Designing a minibinder against an Aeoliella straminimaris metallophosphoesterase family protein

Target sequence (possibly one domain of the protein): MSDTHDQLDRTLRAISVFQRCEAEVLVHCGDITTGAIIQACSAIPCHFVFGNHDSDVVPELLQAAEQCDANCLEWGGTFEVNNTVIGVTHGHLRSDVRSVVARSPHWLLTGHFHEGADWMEGRIHRICPGALHRAEIFTVATINLVTNAVEFHQVD

Starting 85-residue binder: GLENMTIKELARNGSSTKEQKQLFLQIAHPAQRAGEKYRGNSKKLQKELKRILNKYKDEIKEAGFSPRLKKALLVAFDKIAKAAQ

Predicted complex (target, then binder):
């Protein structure tokens, strides 16, 4: 999920979608703005990055991550699920994208543009899950890492 | 003066746009954490501070940081280095 901008009710509905899909890992691609969003997302093992609108609340978000045992990747990073390397950055700065791409991820998850998208960029499968704030349609994405299936879910 | 301002105050005081303030803070927060991590190790801290600035040099140029905002960023880095001694 991405770009929640303190839309806690919509975020909770998105988490319910993930739980019905039996998601094992949650990724928040940035523009979180409050620790309450991190706390809600931590119902599922959670990784998150900062977006451009998080810059003045970084200490709050770091504190929430520590309290909730959420994995903060700061402005971008990678993690592994069953030998699959997943890269995450918000996408607002080219240098953060380049730093993550340099780690050769299989998947690159980004936010910022508030529109769901799924495409290949070289060997990297790129996903933007969409936004839960200021979008025509609010969406999240689920990825099955065994089948490589990607689904977008509308959240009201 | 600038030496008496917090990192947030330096960002706010020197920035003409929201985007400049956001980029300033995105640079300053990793620098602050580096100061905490390398407390008592001035060599490693200076190397990491240089790496952080180098990473974002093109974005700083494109964002149009004024001489005043660039000075404020250097003041923030000096404060971080002093606190880590």
């Amino acid at each position: 999920m991405s770009d929640t901008h303190d839309q806690l009710d919509r975020t909770l509905r998105a988490i319910s979608v993930f739980q019905r899909c039996e998601a094992e890992v949650l990724v928040h691609c940035g523009d979180i703005t409050t620790g309450a969003i991190i706390q809600a997302c931590s119902a599922i093992p959670c990784h998150f990055v900062f977006g451009n609108h998080d810059s003045d609340v970084v200490p709050e978000l770091l504190q929430a991550a520590e309290q909730c045992d959420a994995n903060c990747l700061e402005w971008g990073g990678t993690f592994e699920v069953n030998n699959t390397v997943i890269g995450v950055t918000h996408g607002h700065l080219r240098s953060d994208v380049r730093s993550v791409v340099a780690r050769s991820p299989h998947w690159l998850l980004t936010g910022h543009f508030h529109e769901g998208a799924d495409w290949m960029e070289g060997r990297i499968h790129r996903i933007c899950p969409g936004a839960l704030h200021r979008a025509e349609i609010f969406t999240v994405a689920t990825i099955n890492l065994v089948t490589n299936a990607v689904e977008f879910h509308q959240v009201d | 003066g600038l030496e008496n301002m917090t990192i947030k105050e330096l960002a706010r005081n020197g920035s003409s746009t929201k985007e400049q303030k956001q980029l300033f803070l995105q640079i300053a927060h990793p620098a602050q954490r580096a100061g905490e991590k390398y407390r008592g190790n001035s060599k490693k801290l200076q190397k990491e501070l240089k790496r952080i600035l180098n990473k974002y040099k093109d974005e700083i140029k494109e964002a149009g940081f004024s001489p005043r905002l660039k000075k404020a960023l250097l003041v923030a880095f000096d404060k971080i280095a002093k606190a880590a001694q």

All structures and changes in binding described here were predicted by computation, not measured.

1. H29D/E62K was predicted to make a far poorer binder than its parent, the best design so far, which here was the starting sequence. In the parent, the binder's His29, on helix 2, hydrogen-bonded to the backbone of target Ser55 and lay against Val58 and Pro59, while its Glu62, on helix 3, formed a salt bridge with target Arg94. The mutant could not be placed reliably on the target. A carboxylate beside nonpolar residues and a lysine facing an arginine were both plausible causes.

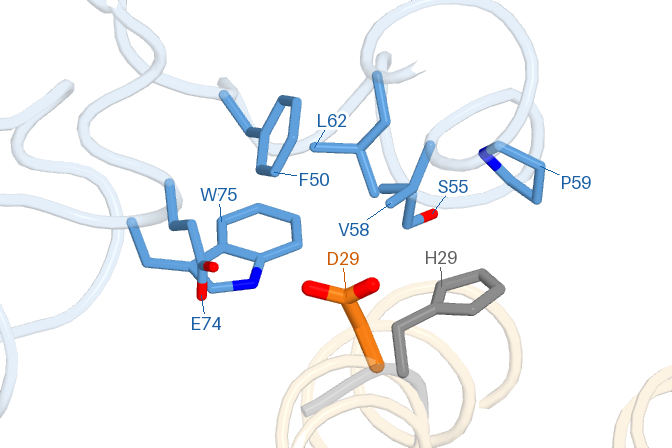
H29D laid onto the parent's pose near target Ser55, Val58 and Pro59, with the old side chain gray, the new one orange and target residues blue. Only one of the repeated predictions is pictured each time, with dashes for its possible hydrogen bonds; a bond that most other predictions lack is treated as absent in the text.

2. With L25M/Q26E, the modelled interaction was severely undermined, and no clear binding mode emerged. On helix 2, Leu25 had rested against target Ser55 and Asp56, and Gln26 had lain on target Trp75 while hydrogen-bonding to His92 and Asp96. Glutamate keeps glutamine's shape but replaces its hydrogen-bond donor with a negative charge, probably unwelcome beside Asp96. The methionine's share could not be separated.

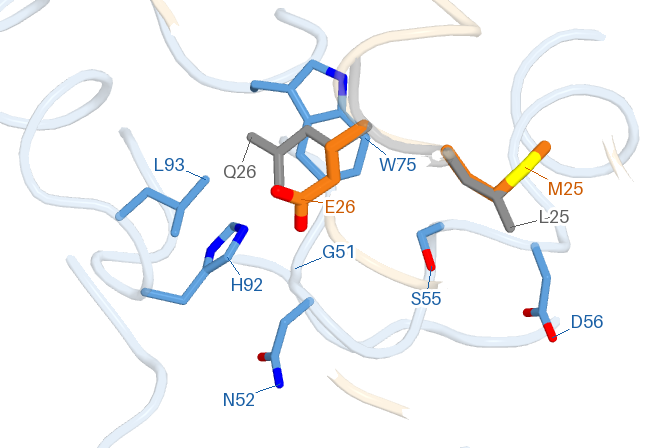
L25M and Q26E laid onto the parent's pose, with target Ser55, Asp56, Trp75 and His92.

3. Predicted affinity fell sharply with K55E/Y56I, again leaving the pose uncertain. Both helix 3 residues had engaged target Ser95 and Asp96. Lys55 made a backbone hydrogen bond to the serine and a salt bridge to the aspartate, and Tyr56 lay against both, reached target Leu93 and hydrogen-bonded to Asp96. Reversing the charge and removing the hydroxyl presumably left that aspartate with neither of its partners on this helix.

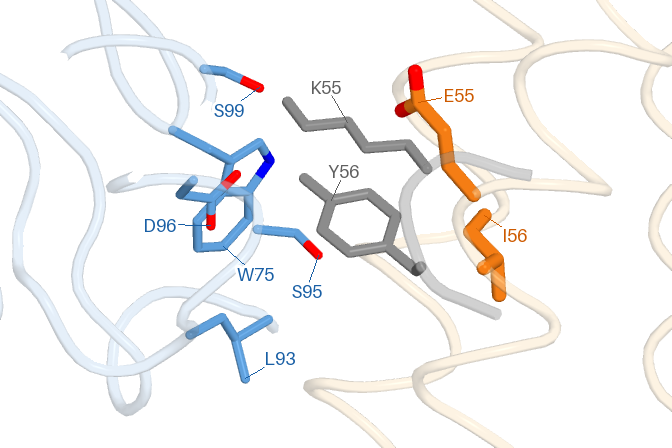
K55E and Y56I laid onto the parent's pose, with target Leu93, Ser95 and Asp96.

4. K8T/R33D was expected to weaken binding greatly, and it gave no dependable complex. The binder's Lys8, on helix 1, had hydrogen-bonded to the backbone of target Asp56. Its Arg33, on helix 2, had touched target Leu62 and paired with Glu74. Threonine probably lacked the reach, and aspartate would have brought a like charge toward Glu74 with little nonpolar surface to offer the leucine.

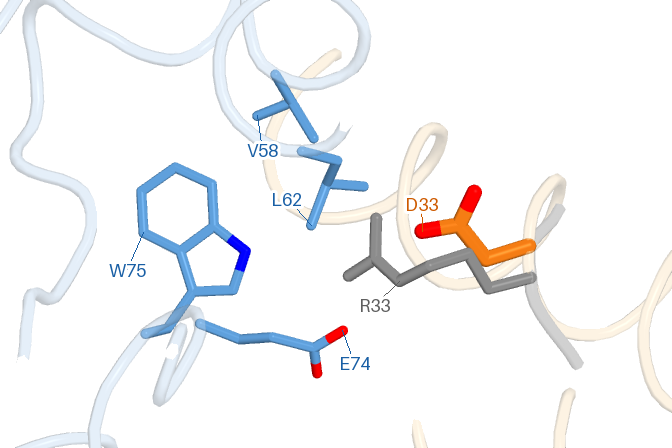
R33D with target Val58, Leu62, Glu74 and Trp75.

5. For Q26H/G35A, the computed change in binding was an increase. His26 kept the hydrogen bonds to target His92 and Asp96, added one through its backbone to Trp75, and laid its ring against Trp75, His92 and Leu93. The binder's Lys55 gained a hydrogen bond to target Ser99, although His29 lost target Ser55 and Pro59, and Arg33 lost target Leu62. Ala35 made no lasting contact but may have steadied helix 2, since alanine favors a helix more than glycine does. The credit could not be divided, and both mutations passed into the new parent.

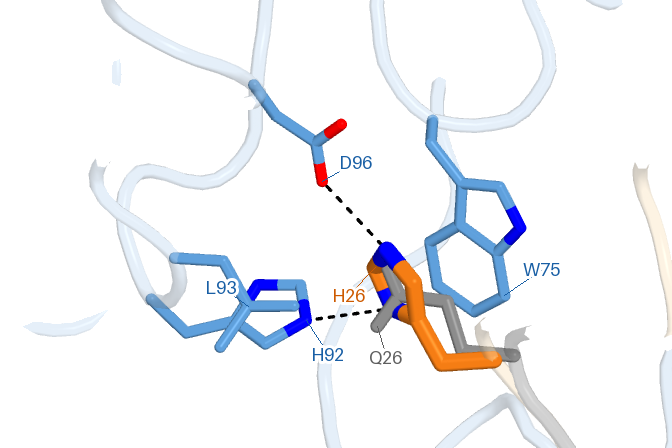
Q26H with target Trp75, His92, Leu93 and Asp96.

6. Against this parent, K8M/H29M gave a much poorer predicted binder. Met8 could not make the lysine's hydrogen bond to the backbone of target Asp56 and had no persistent contact. His29 had been sitting against target Phe50, Val58 and Trp75, and Met29 kept the two aromatic neighbors but traded Val58 for Glu74. A flexible chain may have filled this site less well than a ring, though the loss at position 8 could also have mattered.

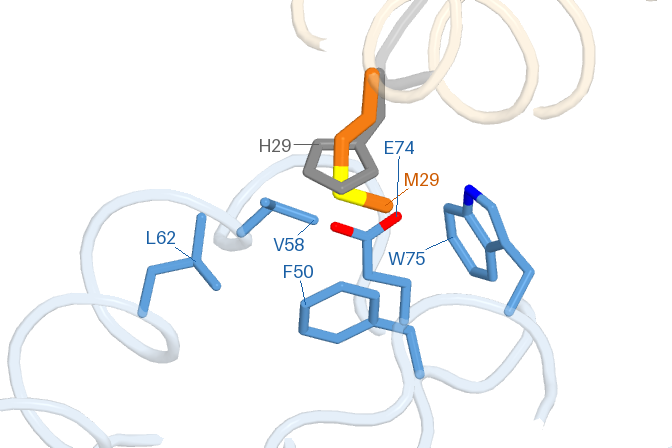
H29M with target Phe50, Val58, Glu74 and Trp75.

7. Once L25A/H29Y was made, the predicted interaction was badly weakened. Ala25 still touched target Ser55 but no longer Asp56. Tyr29 lay against target Val58 and Pro59, giving up the histidine's contacts with Phe50 and Trp75. The binder's His26 also lost its hydrogen bonds to Trp75 and Asp96, and its Lys55 the one to Ser99, suggesting that the binder as a whole had settled less snugly.

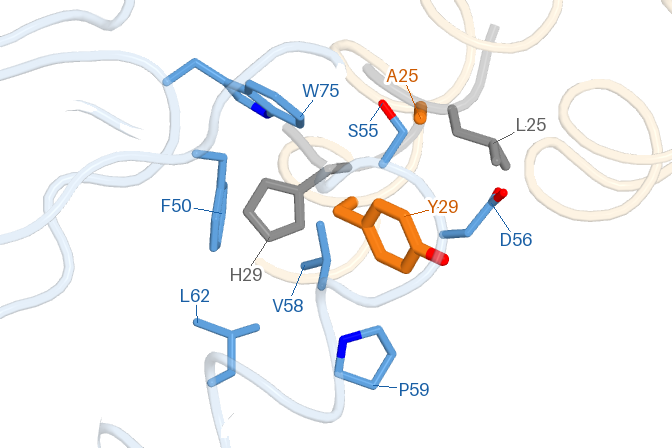
L25A and H29Y with target Ser55, Asp56, Val58, Pro59 and Trp75.

8. With K21Y/Y56R in the binder, computed affinity dropped steeply and the docking became unreliable. The tyrosine at 21 removed a salt bridge from helix 2 to target Asp56. Arg56 might in principle have paired with target Asp96, but it was probably a poor substitute for the ring that had covered Leu93 and Ser95.

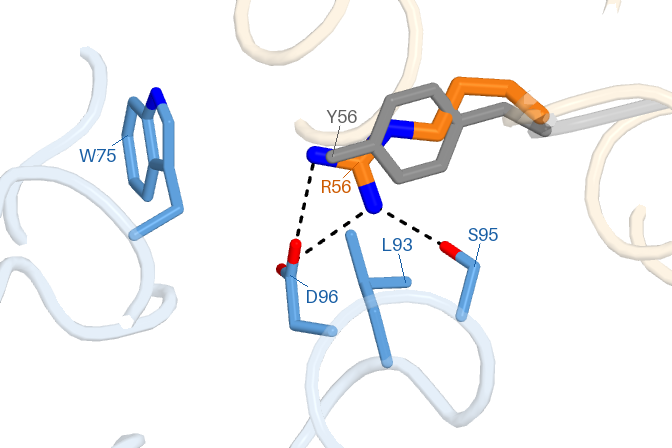
Y56R with target Leu93, Ser95 and Asp96.

9. H26K/H29W was predicted to bind far more weakly, with no settled pose. His26 had fitted among target Trp75, His92, Leu93 and Asp96, where a flexible, charged lysine would struggle to reproduce both its flat face and its hydrogen bonds. Trp29 put a larger ring where the histidine had met target Phe50, Val58 and Trp75. This design alone could not show which mutation was responsible.

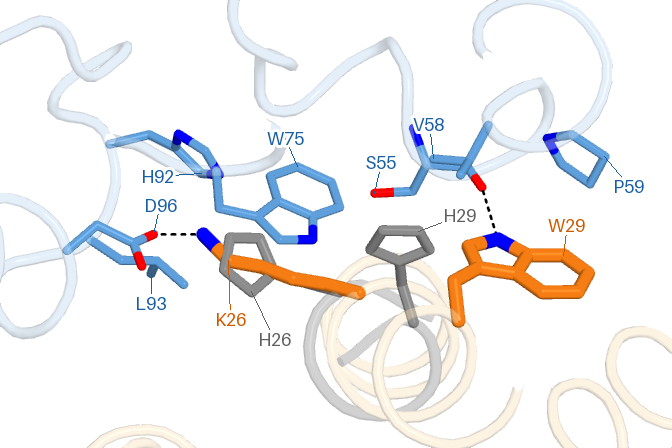
H26K and H29W with target Val58, Trp75, His92 and Asp96.

10. K55E/E62D brought a decrease in predicted binding. Asp62, although shorter, kept the salt bridge to target Arg94. Glu55 kept the backbone hydrogen bond to target Ser95, but lost the lysine's bond to Ser99 and replaced the salt bridge to Asp96 with two neighboring negative charges. The contacts therefore pointed to position 55 as the likelier cause.

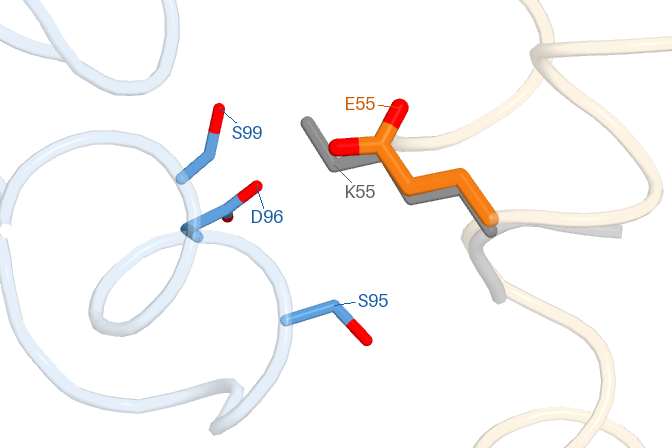
K55E with target Ser95, Asp96 and Ser99.

11. L25E/Y56Q left a far poorer binder in the prediction, one that could not be positioned with any certainty. Glu25 put an acid where leucine had rested on target Ser55 and Asp56, inviting repulsion from the latter. Gln56 could still donate a hydrogen bond to target Asp96 in principle, but lacked the tyrosine's broad surface for Leu93 and Ser95.

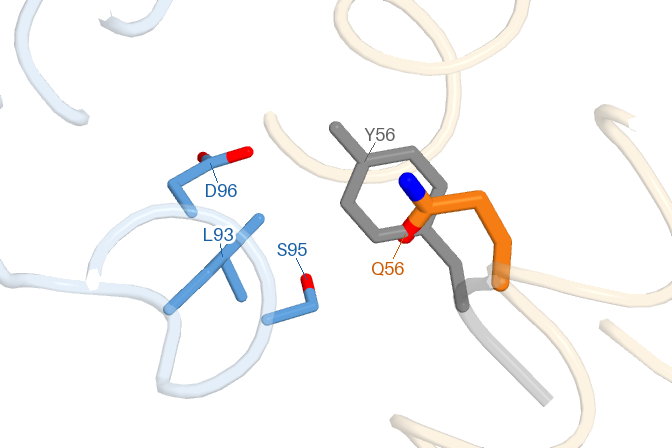
Y56Q with target Leu93, Ser95 and Asp96.

12. With H29W/R33F, the modelled interaction was strengthened. Trp29 hydrogen-bonded to the backbone of target Ser55 and lay against Val58 and Pro59, much as the histidine had in the starting design. Phe33 gave up the salt bridge to target Glu74 and instead nestled against Phe50, Leu62 and Glu74. Covering this largely nonpolar patch with two rings apparently outweighed the lost ion pair. The result also suggested that Lys26 had been the trouble in design 9, unless Trp29 needed Phe33 beside it. This design became the parent.

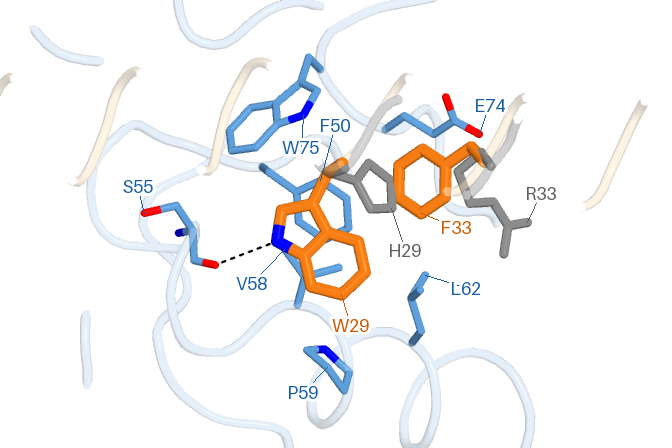
H29W and R33F with target Phe50, Ser55, Val58, Pro59, Leu62 and Glu74.

13. Predicted affinity fell with L25G/H26Q. Gly25 only grazed target Ser55 and Trp75, and the leucine's contact with Asp56 was gone. Gln26 hydrogen-bonded to target Trp75, His92 and Asp96, retaining most of the histidine's contacts. Elsewhere the binder's Asn4 reached target Pro59, its Gln22 made a backbone hydrogen bond to Ser55, and its Trp29 met Trp75. These gains evidently did not compensate for a glycine that removed surface and may have loosened helix 2.

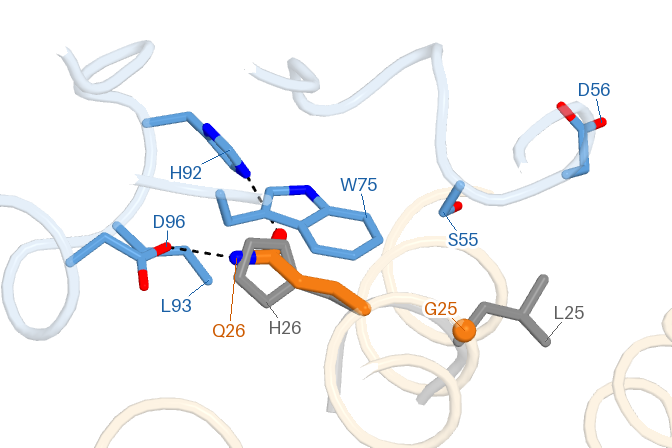
L25G and H26Q with target Ser55, Asp56, Trp75, His92 and Asp96.

14. H26Q/P30V was predicted to improve binding. Gln26 again hydrogen-bonded to target Trp75, His92 and Asp96. Val30 touched Trp75 as the proline had, but restored a backbone NH within helix 2, which may have made the helix more regular. The binder's Trp29 and Phe33 now also reached Trp75, and its Gln22 gained the backbone hydrogen bond to target Ser55. Since design 13 shared H26Q, the difference between them lay in keeping Leu25, adding Val30, or both. Both mutations were carried forward, returning position 26 to its original residue.

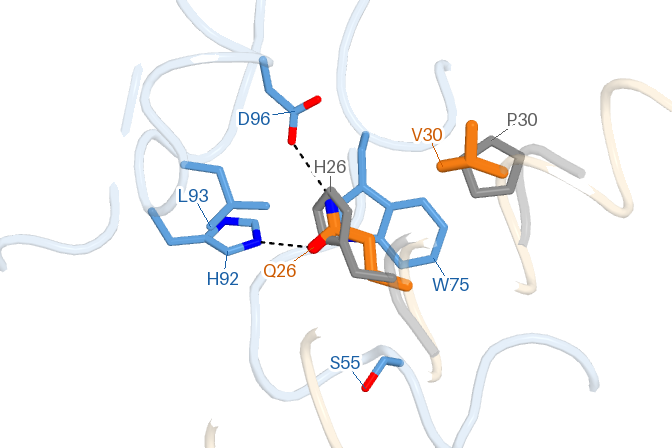
H26Q and P30V with target Trp75, His92 and Asp96.

15. For K55D/E59N, computed binding decreased. Asp55 only brushed target Ser95 and lost the lysine's bonds to Ser95, Asp96 and Ser99. Asn59, also on helix 3, kept a contact with target Leu93 and a hydrogen bond to Ser95, but not the glutamate's bonds to the backbone of Arg94 and Ser95. Those residues begin a target helix, where exposed NH groups generally suit a carboxylate. The binder's Leu23 also lost Leu93, its Tyr56 drew back from Asp96, and its Trp29 lost the bond to target Ser55.

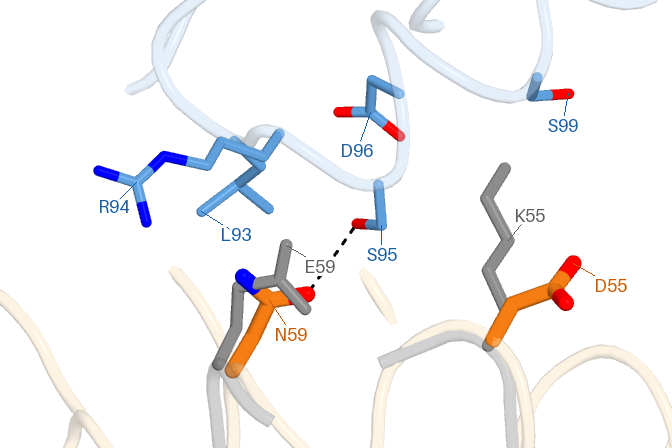
K55D and E59N with target Leu93, Arg94, Ser95, Asp96 and Ser99.

16. Compared with the parent, Q22P/Y56S was predicted to be a poorer binder. Gln22 had hydrogen-bonded to target His53 and, through its backbone, to Ser55, whereas Pro22 only skimmed Asn52 and Ser55. Ser56 kept a hydroxyl but was apparently too short to hold any of the tyrosine's contacts. The binder's Trp29 and Lys55 lost their hydrogen bonds to target Ser55 and Ser95, respectively, and new contacts from its Asn4 and Lys8 to target Pro59 and Asp56 did not make up the deficit.

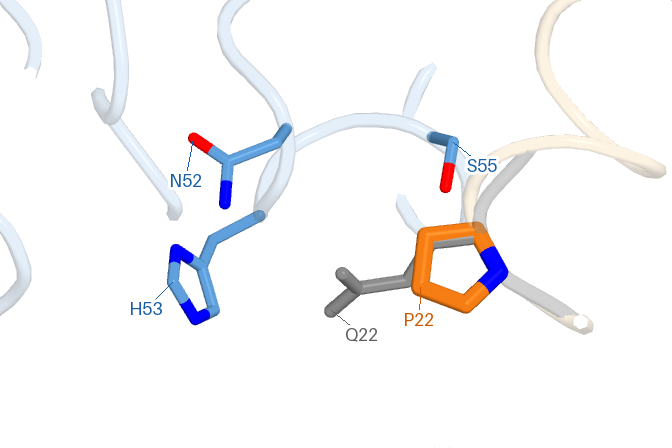
Q22P with target Asn52, His53 and Ser55.

17. Q26V/E59L greatly undermined the predicted interaction and left no trustworthy pose. Valine could not make Gln26's side-chain hydrogen bonds in the site formed by target Trp75, His92 and Asp96, nor leucine those of Glu59 to target Arg94 and Ser95. Both sites had nonpolar neighbors, but nonpolar contact alone was probably not enough.

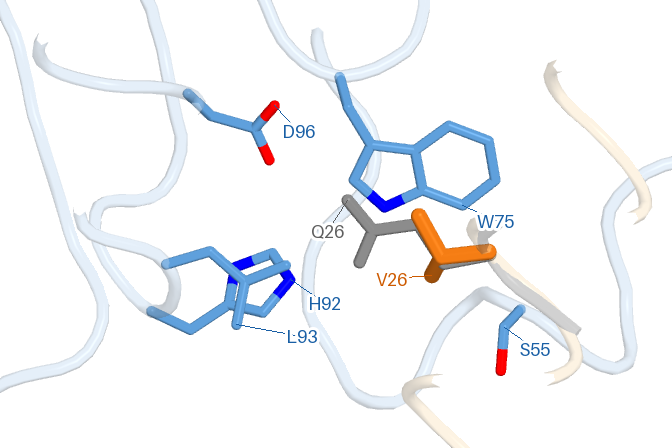
Q26V laid onto the parent's pose, with target Trp75, His92 and Asp96.

The best design overall was design 14, which differed from the start by H29W/P30V/R33F/G35A. It was predicted to bind far better than the starting binder, with a confidently modelled interface.

Final sequence: GLENMTIKELARNGSSTKEQKQLFLQIAWVAQFAAEKYRGNSKKLQKELKRILNKYKDEIKEAGFSPRLKKALLVAFDKIAKAAQ

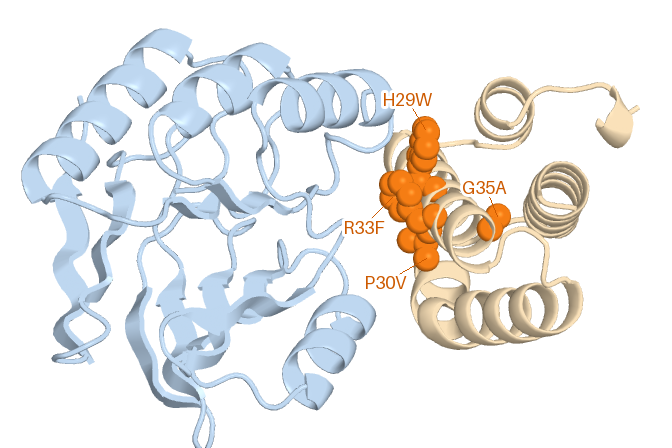
The final complex, with the target pale blue, the binder pale orange and the side chains that differ from the start as orange spheres.

The predictions favored a binder that met two kinds of target surface. On helix 2, they favored tryptophan at 29 and phenylalanine at 33, together covering target Phe50, Val58, Pro59, Leu62 and Trp75, with valine at 30 also against Trp75 and alanine at 35 away from the interface. Position 26 suited glutamine or histidine, either able to lie on Trp75 while hydrogen-bonding to His92 and Asp96. The binder's Gln22 and Leu25 held the target loop from His53 to Asp56, and its Leu23 touched Leu93. On helix 3, the predictions favored lysine at 55 and tyrosine at 56 around target Asp96, glutamate at 59 for the backbone of Arg94 and Ser95, and an acid at 62 for Arg94.

They disfavored designs that put acids at binder positions 25, 26, 29, 33 or 55, shrank Leu25, replaced Tyr56, or removed the hydrogen-bonding groups at 22, 26 or 59. Because every design carried two mutations, these preferences remained inferences about individual residues.